# Side-chain changes in a minibinder for glycine cleavage system H protein

The starting design is a helical minibinder of 85 residues, modelled against bacterial glycine cleavage system H protein.

Target sequence: MSIPQELYYTKDHEWLRKEGDEVVIGITRFAADQLGDVVFVELPQVEDTLQMGGTFGVVESVKAASDLFSPITGQVIATNPDLAEAPELVNEDPYGKGWMLRLKPEDPAQMDALLTAQAYTAWLETCSSFAVRFGQNLTL

Starting design: MSEKEEEKFEKKEKKLNMRYDRYLKVLVKYLDTGELTLEEAEEKLEEVERKLRERRREGYVELADKFEKMVEEVREKIRELKRRQ

Computed backbone of the complex, before any changes:
């Protein structure tokens, strides 16, 4: 399983890519594989403010659902418009076409708390399963 | 119902329609491939039905009618698969 070396990661399997003074966020291939075929992604609205470690949305498959947690505090600049009609992009291209949202960070120094690709890879070796937050398909 | 309330209702209805449709289609795929057992699929259908009753109470009656019919179609598929065992 390839772990992109230029990204930052959370222990909850979100990735973050720096793009100038903005960041792009999605979930890792590991998380997507654990979920199976993604059927729904709930994302915040543009201009919403997110808190580091706070939830920003939900990803759901037939087998599982999970909350999505923001890696960083910031304001939502854009969300991926393709995921409403093509949520499978999260499985097919989690680091590219399956991106979820773009943020403007409030405090870029918060990135220092995120995992490097090496640290995330090491953490995966101790992780036995993806954390799932669902109650009887509550996203339905 | 005000125009604002009607617009909010219709927007949510559209989201719910896409979510239930996709969920049930993937469930059928997993029945066909054997990724879900018949028992697991029945449990998932029961959860969908419970959620559809909630949607009906919220006023999404047409949506609930539509997807309750689809749930029954999947149940008939499960019954057919059981007869082949």
């Amino acid at each position: 399983m390839s772990i992109p070396q230029e990204l930052y990661y959370t222990k909850d399997h979100e990735w973050l890519r720096k793009e100038g003074d903005e960041v792009v966020i999605g979930i890792t291939r590991f998380a997507a594989d654990q979920l199976g075929d993604v059927v729904f992604v709930e994302l915040p609205q543009v201009e919403d403010t997110l808190q580091m470690g706070g939830t920003f949305g939900v990803v759901e498959s037939v087998k599982a659902a999970s909350d999505l947690f923001s890696p960083i505090t910031g304001q939502v600049i854009a969300t991926n418009p393709d995921l409403a009609e093509a949520p499978e992009l999260v499985n097919e291209d989690p680091y590219g076409k399956g991106w979820m949202l773009r943020l403007k960070p409030e405090d870029p120094a918060q990135m220092d708390a995120l995992l490097t690709a090496q640290a995330y890879t090491a953490w995966l070796e101790t992780c036995s399963s993806f954390a799932v937050r669902f109650g009887q398909n509550l996203t339905l | 119902m005000s125009e604002k309330e009607e617009e909010k209702f219709e927007k949510k209805e559209k989201k719910l329609n896409m979510r239930y449709d996709r969920y049930l289609k993937v469930l059928v795929k997993y029945l066909d491939t054997g990724e879900l057992t018949l028992e697991e699929a029945e449990e998932k259908l029961e959860e969908v039905e419970r959620k559809l009753r909630e949607r009906r109470r919220e006023g999404y009656v047409e949506l609930a009618d539509k997807f309750e019919k689809m749930v029954e179609e999947v149940r008939e598929k499960i019954r057919e698969l059981k007869r082949r065992q």

The binder's first helix supplies most of the interface. Its R19, R22, Y23 and V26 lie across a surface that includes target V39, F40 and V62, while its K29 and Y30 meet target D37. From the second helix, K44 reaches the backbone of target V62, and E47, K51 and R55 meet the target's C-terminal tail.

All structures and binding outcomes here are computed, and none has been checked by experiment. Each variant is made from the best design so far, called the incumbent, and compared with it.

Variant 1. Problem: Imagine changing R to A at position 22 and Y to N at position 30. How would affinity compare? Solution: Predicted affinity is higher, and this becomes the incumbent. On the first helix, A22 gives up a salt bridge to target E88 and contact with P87, and only grazes V39. Binder N30 keeps a hydrogen bond to target D37 but loses the tyrosine's packing, while binder K29 settles against D37. The contacts do not readily explain the gain, and neither change can be credited alone.

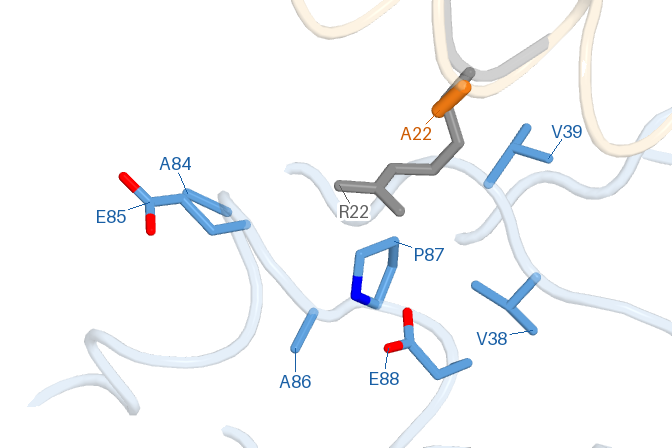
R to A at position 22, with the old side chain gray, the new one orange and target residues, including V39, P87 and E88, blue. Here and below, any dashes link polar atoms that lie close in one sampled model; only those that persist from model to model count as bonds in the text.

Variant 2. Problem: Does V to W at position 26 leave binding unchanged? Solution: No, predicted binding falls sharply, so valine stays. Binder V26 nestles against target D37, V39 and V62. The tryptophan variant cannot be placed reliably on the target, which suggests that its large ring does not fit.

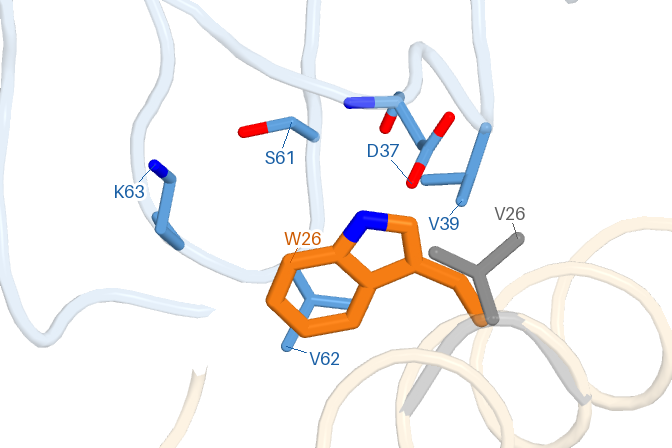
V to W at position 26, overlaid on the incumbent's pose beside target D37, V39 and V62.

Variant 3. Problem: Could you say whether E to D at position 47 is favourable? Solution: It is predicted to be neutral, and the incumbent stands. On the second helix, E47 rests against target N137, which the shorter aspartate only brushes. That contact appears to be worth little.

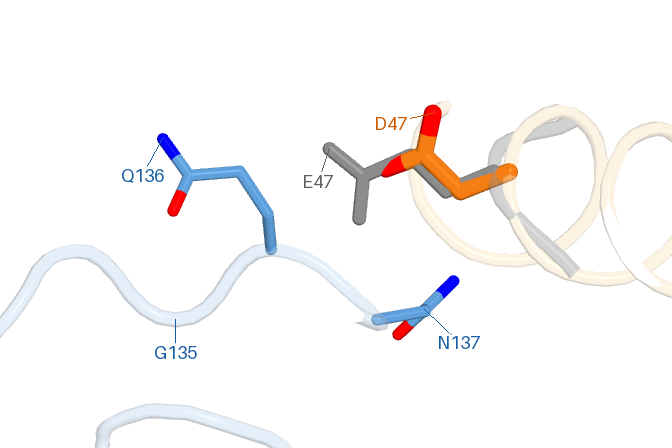
E to D at position 47, with target G135, Q136 and N137.

Variant 4. Problem: True or false: R to Y at position 55 weakens binding. Solution: False; predicted binding is tighter, and the change is kept. Binder R55 hydrogen-bonds to the backbone of target L140, whereas Y55 finds no lasting partner. Elsewhere, binder Y23 gains contact with target V39 and E60, and binder R19 lets go of target T139. The benefit may therefore be indirect.

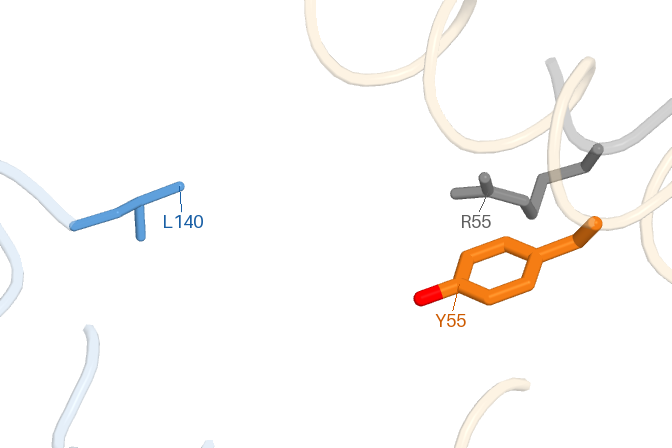
R to Y at position 55, with target L140.

Variant 5. Problem: Suppose the only change is K to N at position 44. How would affinity compare? Solution: Predicted affinity is lower, so lysine stays. The asparagine trades packing against target V62 for a hydrogen bond to its backbone. Binder N30 gains contact with that valine while binder L27 loses it. The new bond may not repay the lost nonpolar contact.

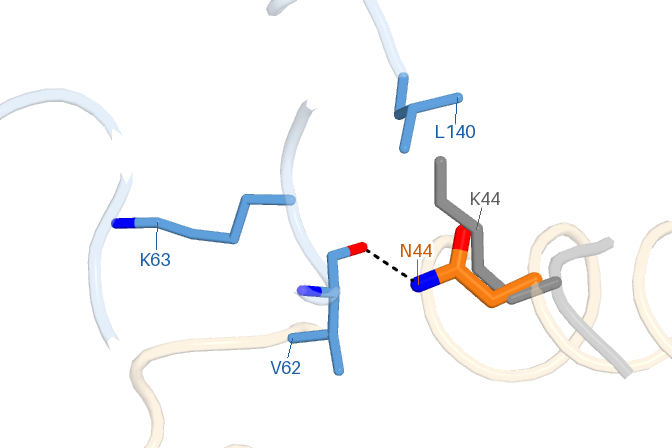
K to N at position 44, with target V62, K63 and L140.

Variant 6. Problem: Does M to L at position 18 leave binding unchanged? Solution: No, predicted binding goes up, and leucine is carried forward. Both side chains lean from the first helix onto target A84 and E85, and binder K44 now hydrogen-bonds to the backbone of target V62. Leucine is less flexible than methionine and may cost less to hold in place.

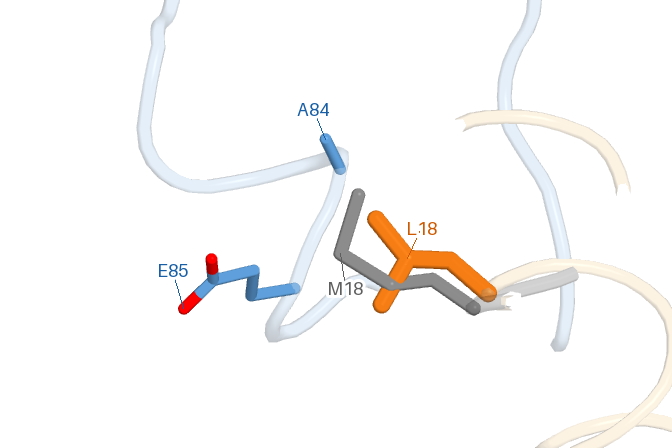
M to L at position 18, with target A84 and E85.

Variant 7. Problem: Is L to R at position 18 favourable for binding? Solution: No, it is predicted to be unfavourable, and leucine remains. Arginine touches the same target residues, A84 and E85, without forming a salt bridge to the glutamate. The contacts leave the loss unexplained, though this spot may prefer a compact nonpolar side chain to a long, flexible one.

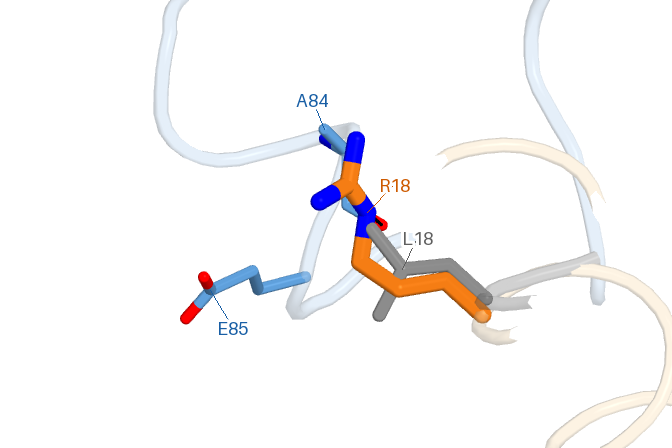
L to R at position 18, with target A84 and E85.

Variant 8. Problem: True or false: K to F at position 44 makes binding less tight. Solution: True, predicted binding is weaker, and the incumbent holds. Phenylalanine touches target V62, K63 and Q136, but cannot make lysine's hydrogen bond to the V62 backbone. Although binder Y23 picks up a bond to that backbone, broader contact seems a poor substitute for lysine's charged tip.

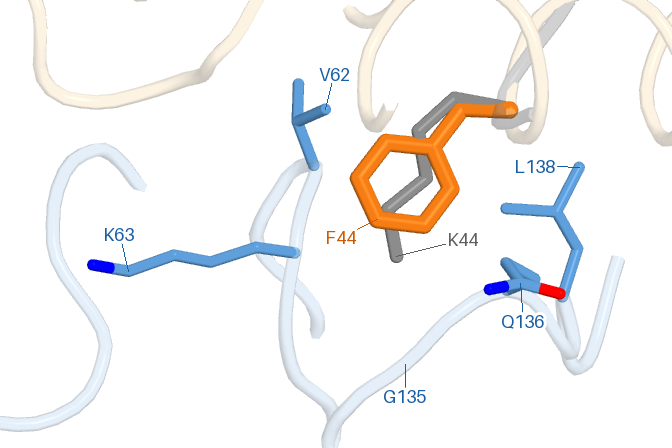
K to F at position 44, with target V62, K63 and Q136.

Variant 9. Problem: Picture the incumbent with K to M at position 44. What happens to affinity? Solution: Predicted affinity is far lower, and the change is dropped. Methionine loses the backbone hydrogen bond and only skims target V62 and K63. Binder L27 also leaves target V62, and new contacts between binder Y55 and target L140 do not compensate. With asparagine and phenylalanine also faring worse, position 44 seems to need both reach and a charged hydrogen-bond donor.

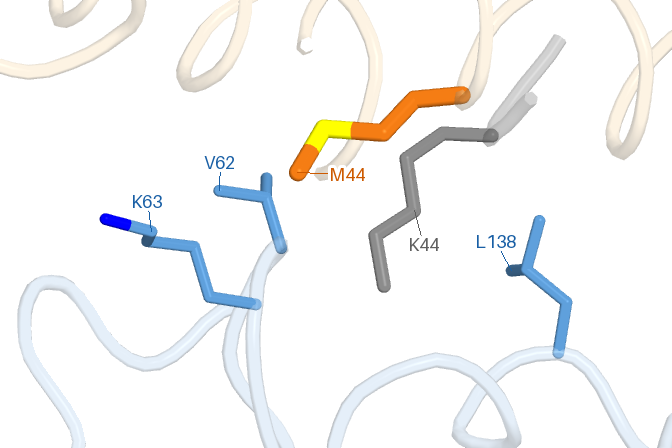
K to M at position 44, with target V62, K63 and L138.

Variant 10. Problem: Is binding unchanged by R to E at position 19? Solution: No, predicted binding drops steeply, so the incumbent stays. On the first helix, R19 lies against target F40 and forms a salt bridge with target E60. Glutamate still touches F40 and reaches target L140, but the bridge is gone. Placing a negative charge near E60 probably adds to the cost.

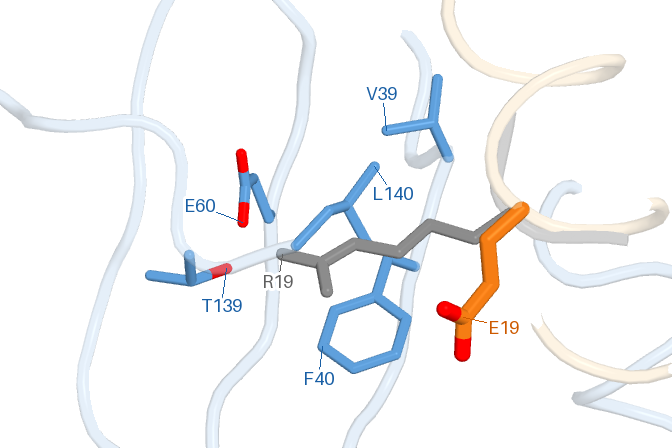
R to E at position 19, with target F40, E60 and L140.

Variant 11. Problem: Would E to K at position 62 help binding? Solution: The prediction is neutral, and the change is not kept. This position lies on the binder's third helix, where neither side chain holds a contact with the target. That probably explains why reversing the charge matters so little.

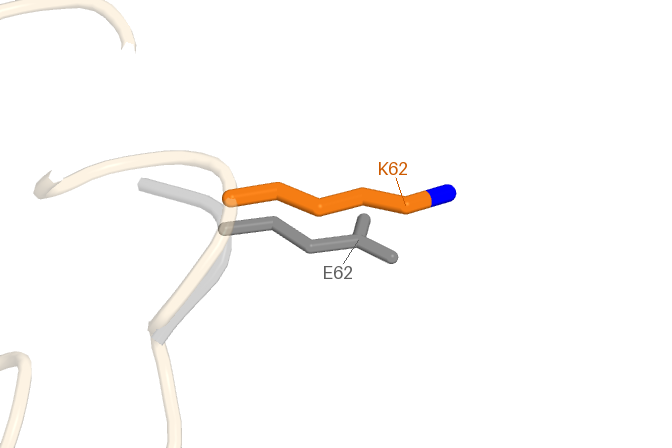
E to K at position 62, with no target residue near enough to draw.

Variant 12. Problem: True or false: L to M at position 27 weakens binding. Solution: False; predicted binding is roughly equal, and leucine stays. Both residues reach from the first helix to target V62. Being nonpolar and similar in size, they plausibly cover it equally well.

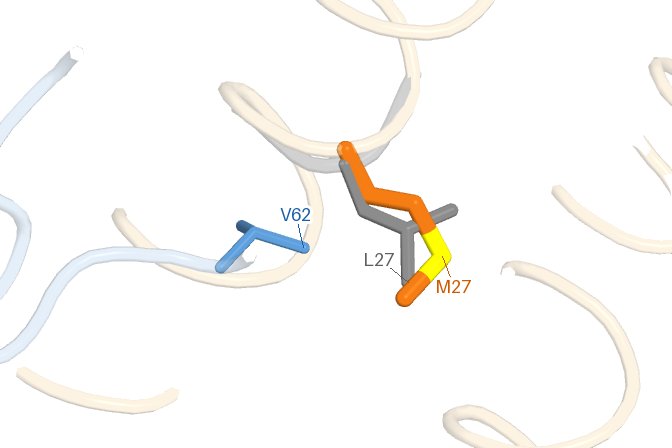
L to M at position 27, with target V62.

Variant 13. Problem: Imagine E to D at position 47 again, now in the present incumbent. How would affinity compare? Solution: Predicted affinity is comparable, so glutamate remains. Neither acid has a persistent partner on the target here, so shortening the side chain appears to sacrifice nothing.

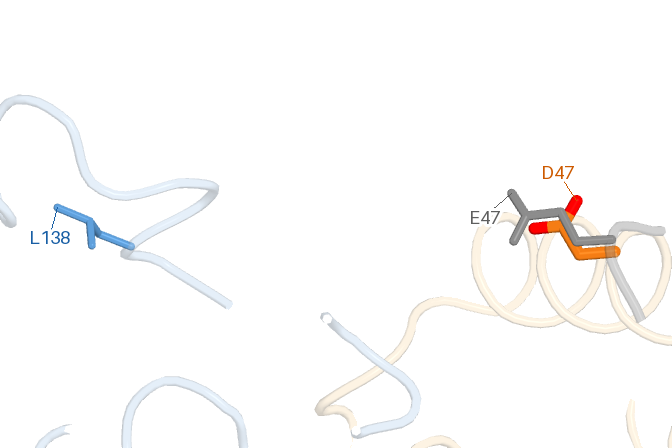
E to D at position 47, with target L138.

Variant 14. Problem: Does Y to M at position 23 leave binding unchanged? Solution: Yes, predicted binding is about the same, and tyrosine stays. Methionine covers the same target residues, V39, E60 and V62, suggesting that the ring is dispensable. Binder loop residues E35 and L36 gain contacts with target K63, while binder E47 comes near the like charge of target E60. These effects may offset one another.

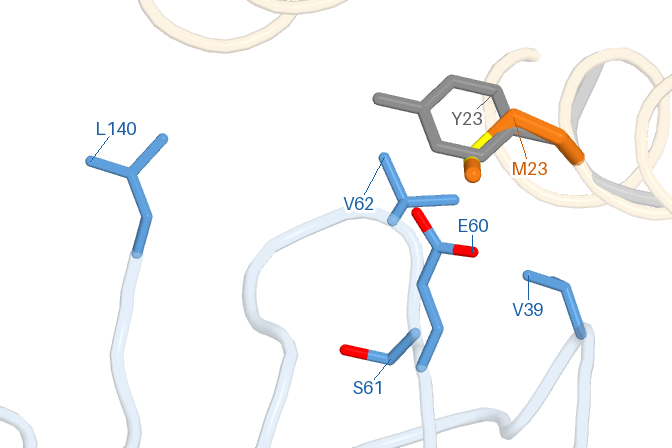
Y to M at position 23, with target V39, E60 and V62.

Variant 15. Problem: Could you say whether R to Y at position 19 is favourable? Solution: Yes, it is predicted to be favourable, and this becomes the incumbent. Tyrosine keeps contact with target F40 and replaces the salt bridge to E60 with a hydrogen bond and packing. It also meets target L138 and L140 and hydrogen-bonds to the T139 backbone. Binder K15 and L16 join the interface, though binder Y23 loses target V39. The ring seems to suit the nonpolar neighbours while its hydroxyl still gives E60 a partner.

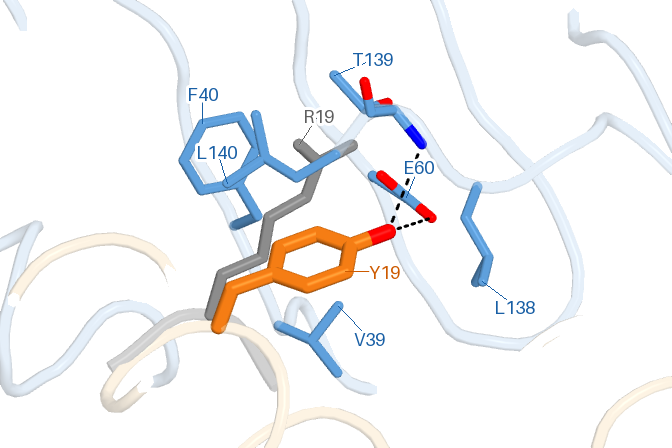
R to Y at position 19, with target F40, E60, L138, T139 and L140.

Variant 16. Problem: True or false: V to R at position 26 makes binding less tight. Solution: True, predicted binding is far weaker, and valine is retained. Valine fits against target D37, V39 and V62, whereas no dependable bound arrangement emerges with arginine. Its bulk probably outweighs any attraction to D37.

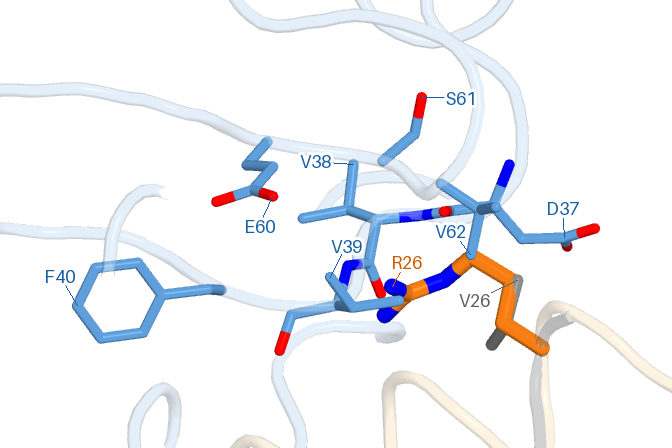
R in place of V at position 26, overlaid on the incumbent's pose beside target D37, V39 and V62.

Variant 17. Problem: Suppose the only change is V to F at position 26. How would affinity compare? Solution: Predicted affinity is much lower, and the incumbent stands. The variant's placement is uncertain, so what replaces valine's contacts with target D37, V39 and V62 is unknown. Phenylalanine is nonpolar like valine, which points to size as the likely problem it shares with tryptophan and arginine.

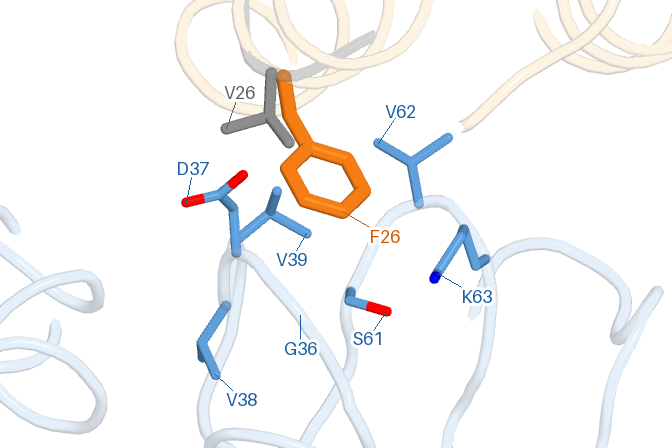
V to F at position 26, overlaid on the incumbent's pose beside target D37, V39 and V62.

Variant 18. Problem: Does E to Q at position 47 leave binding unchanged? Solution: Yes, predicted binding is essentially level, so glutamate stays. Both side chains only brush target Q136, N137 and L138. Charge seems to matter as little as length at this position.

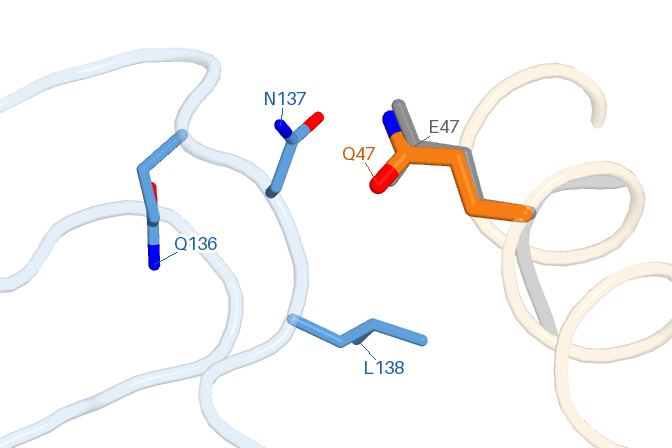
E to Q at position 47, with target Q136, N137 and L138.

Variant 19. Problem: Is L to Y at position 27 a favourable change? Solution: No, it is predicted to be unfavourable, and leucine remains. Both side chains rest against target V62, so the contacts alone do not explain the loss. Since methionine is tolerated, tyrosine may be too bulky or too polar here.

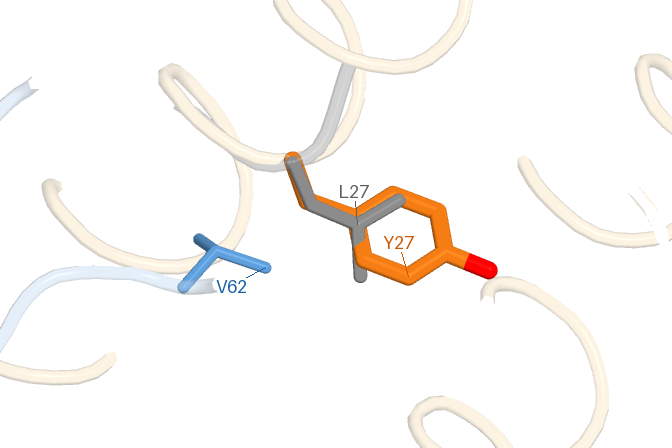
L to Y at position 27, with target V62.

The best design overall is variant 15. It carries M to L at position 18, R to Y at position 19, R to A at position 22, Y to N at position 30 and R to Y at position 55. It is predicted to bind far better than the starting design, and its interface is modelled with confidence.

Final design: MSEKEEEKFEKKEKKLNLYYDAYLKVLVKNLDTGELTLEEAEEKLEEVERKLREYRREGYVELADKFEKMVEEVREKIRELKRRQ

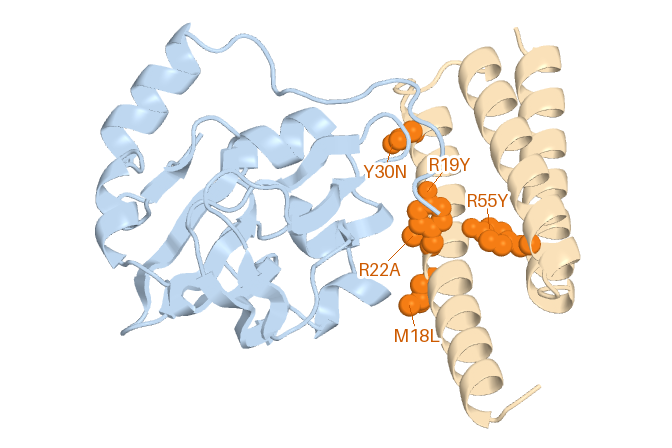
The final complex, with the target pale blue, the binder pale orange and side chains that differ from the start shown as orange spheres.

What does this target want from a binder? The predictions favour a helix that covers target V39, F40 and V62 with well-fitted side chains. On the binder, that means a small valine at 26, leucine or methionine at 27, and tyrosine or methionine at 23. Tyrosine is preferred at 19, where it links target F40 and E60 to the target's tail, and leucine at 18, against target A84 and E85. Binder A22 and N30 are supported only as a pair, with N30 and K29 giving target D37 polar partners.

On the second helix, the predictions favour lysine at 44, reaching the backbone of target V62, and tyrosine at 55, which lies against target L140 in the final model. Binder K15, L16, Y20 and K51 also touch the tail, though their roles are untested. Binder positions 47 and 62 are indifferent to the changes tried. The choices predicted to cost binding are large side chains at 26, glutamate at 19, arginine at 18, tyrosine at 27, and asparagine, phenylalanine or methionine at 44.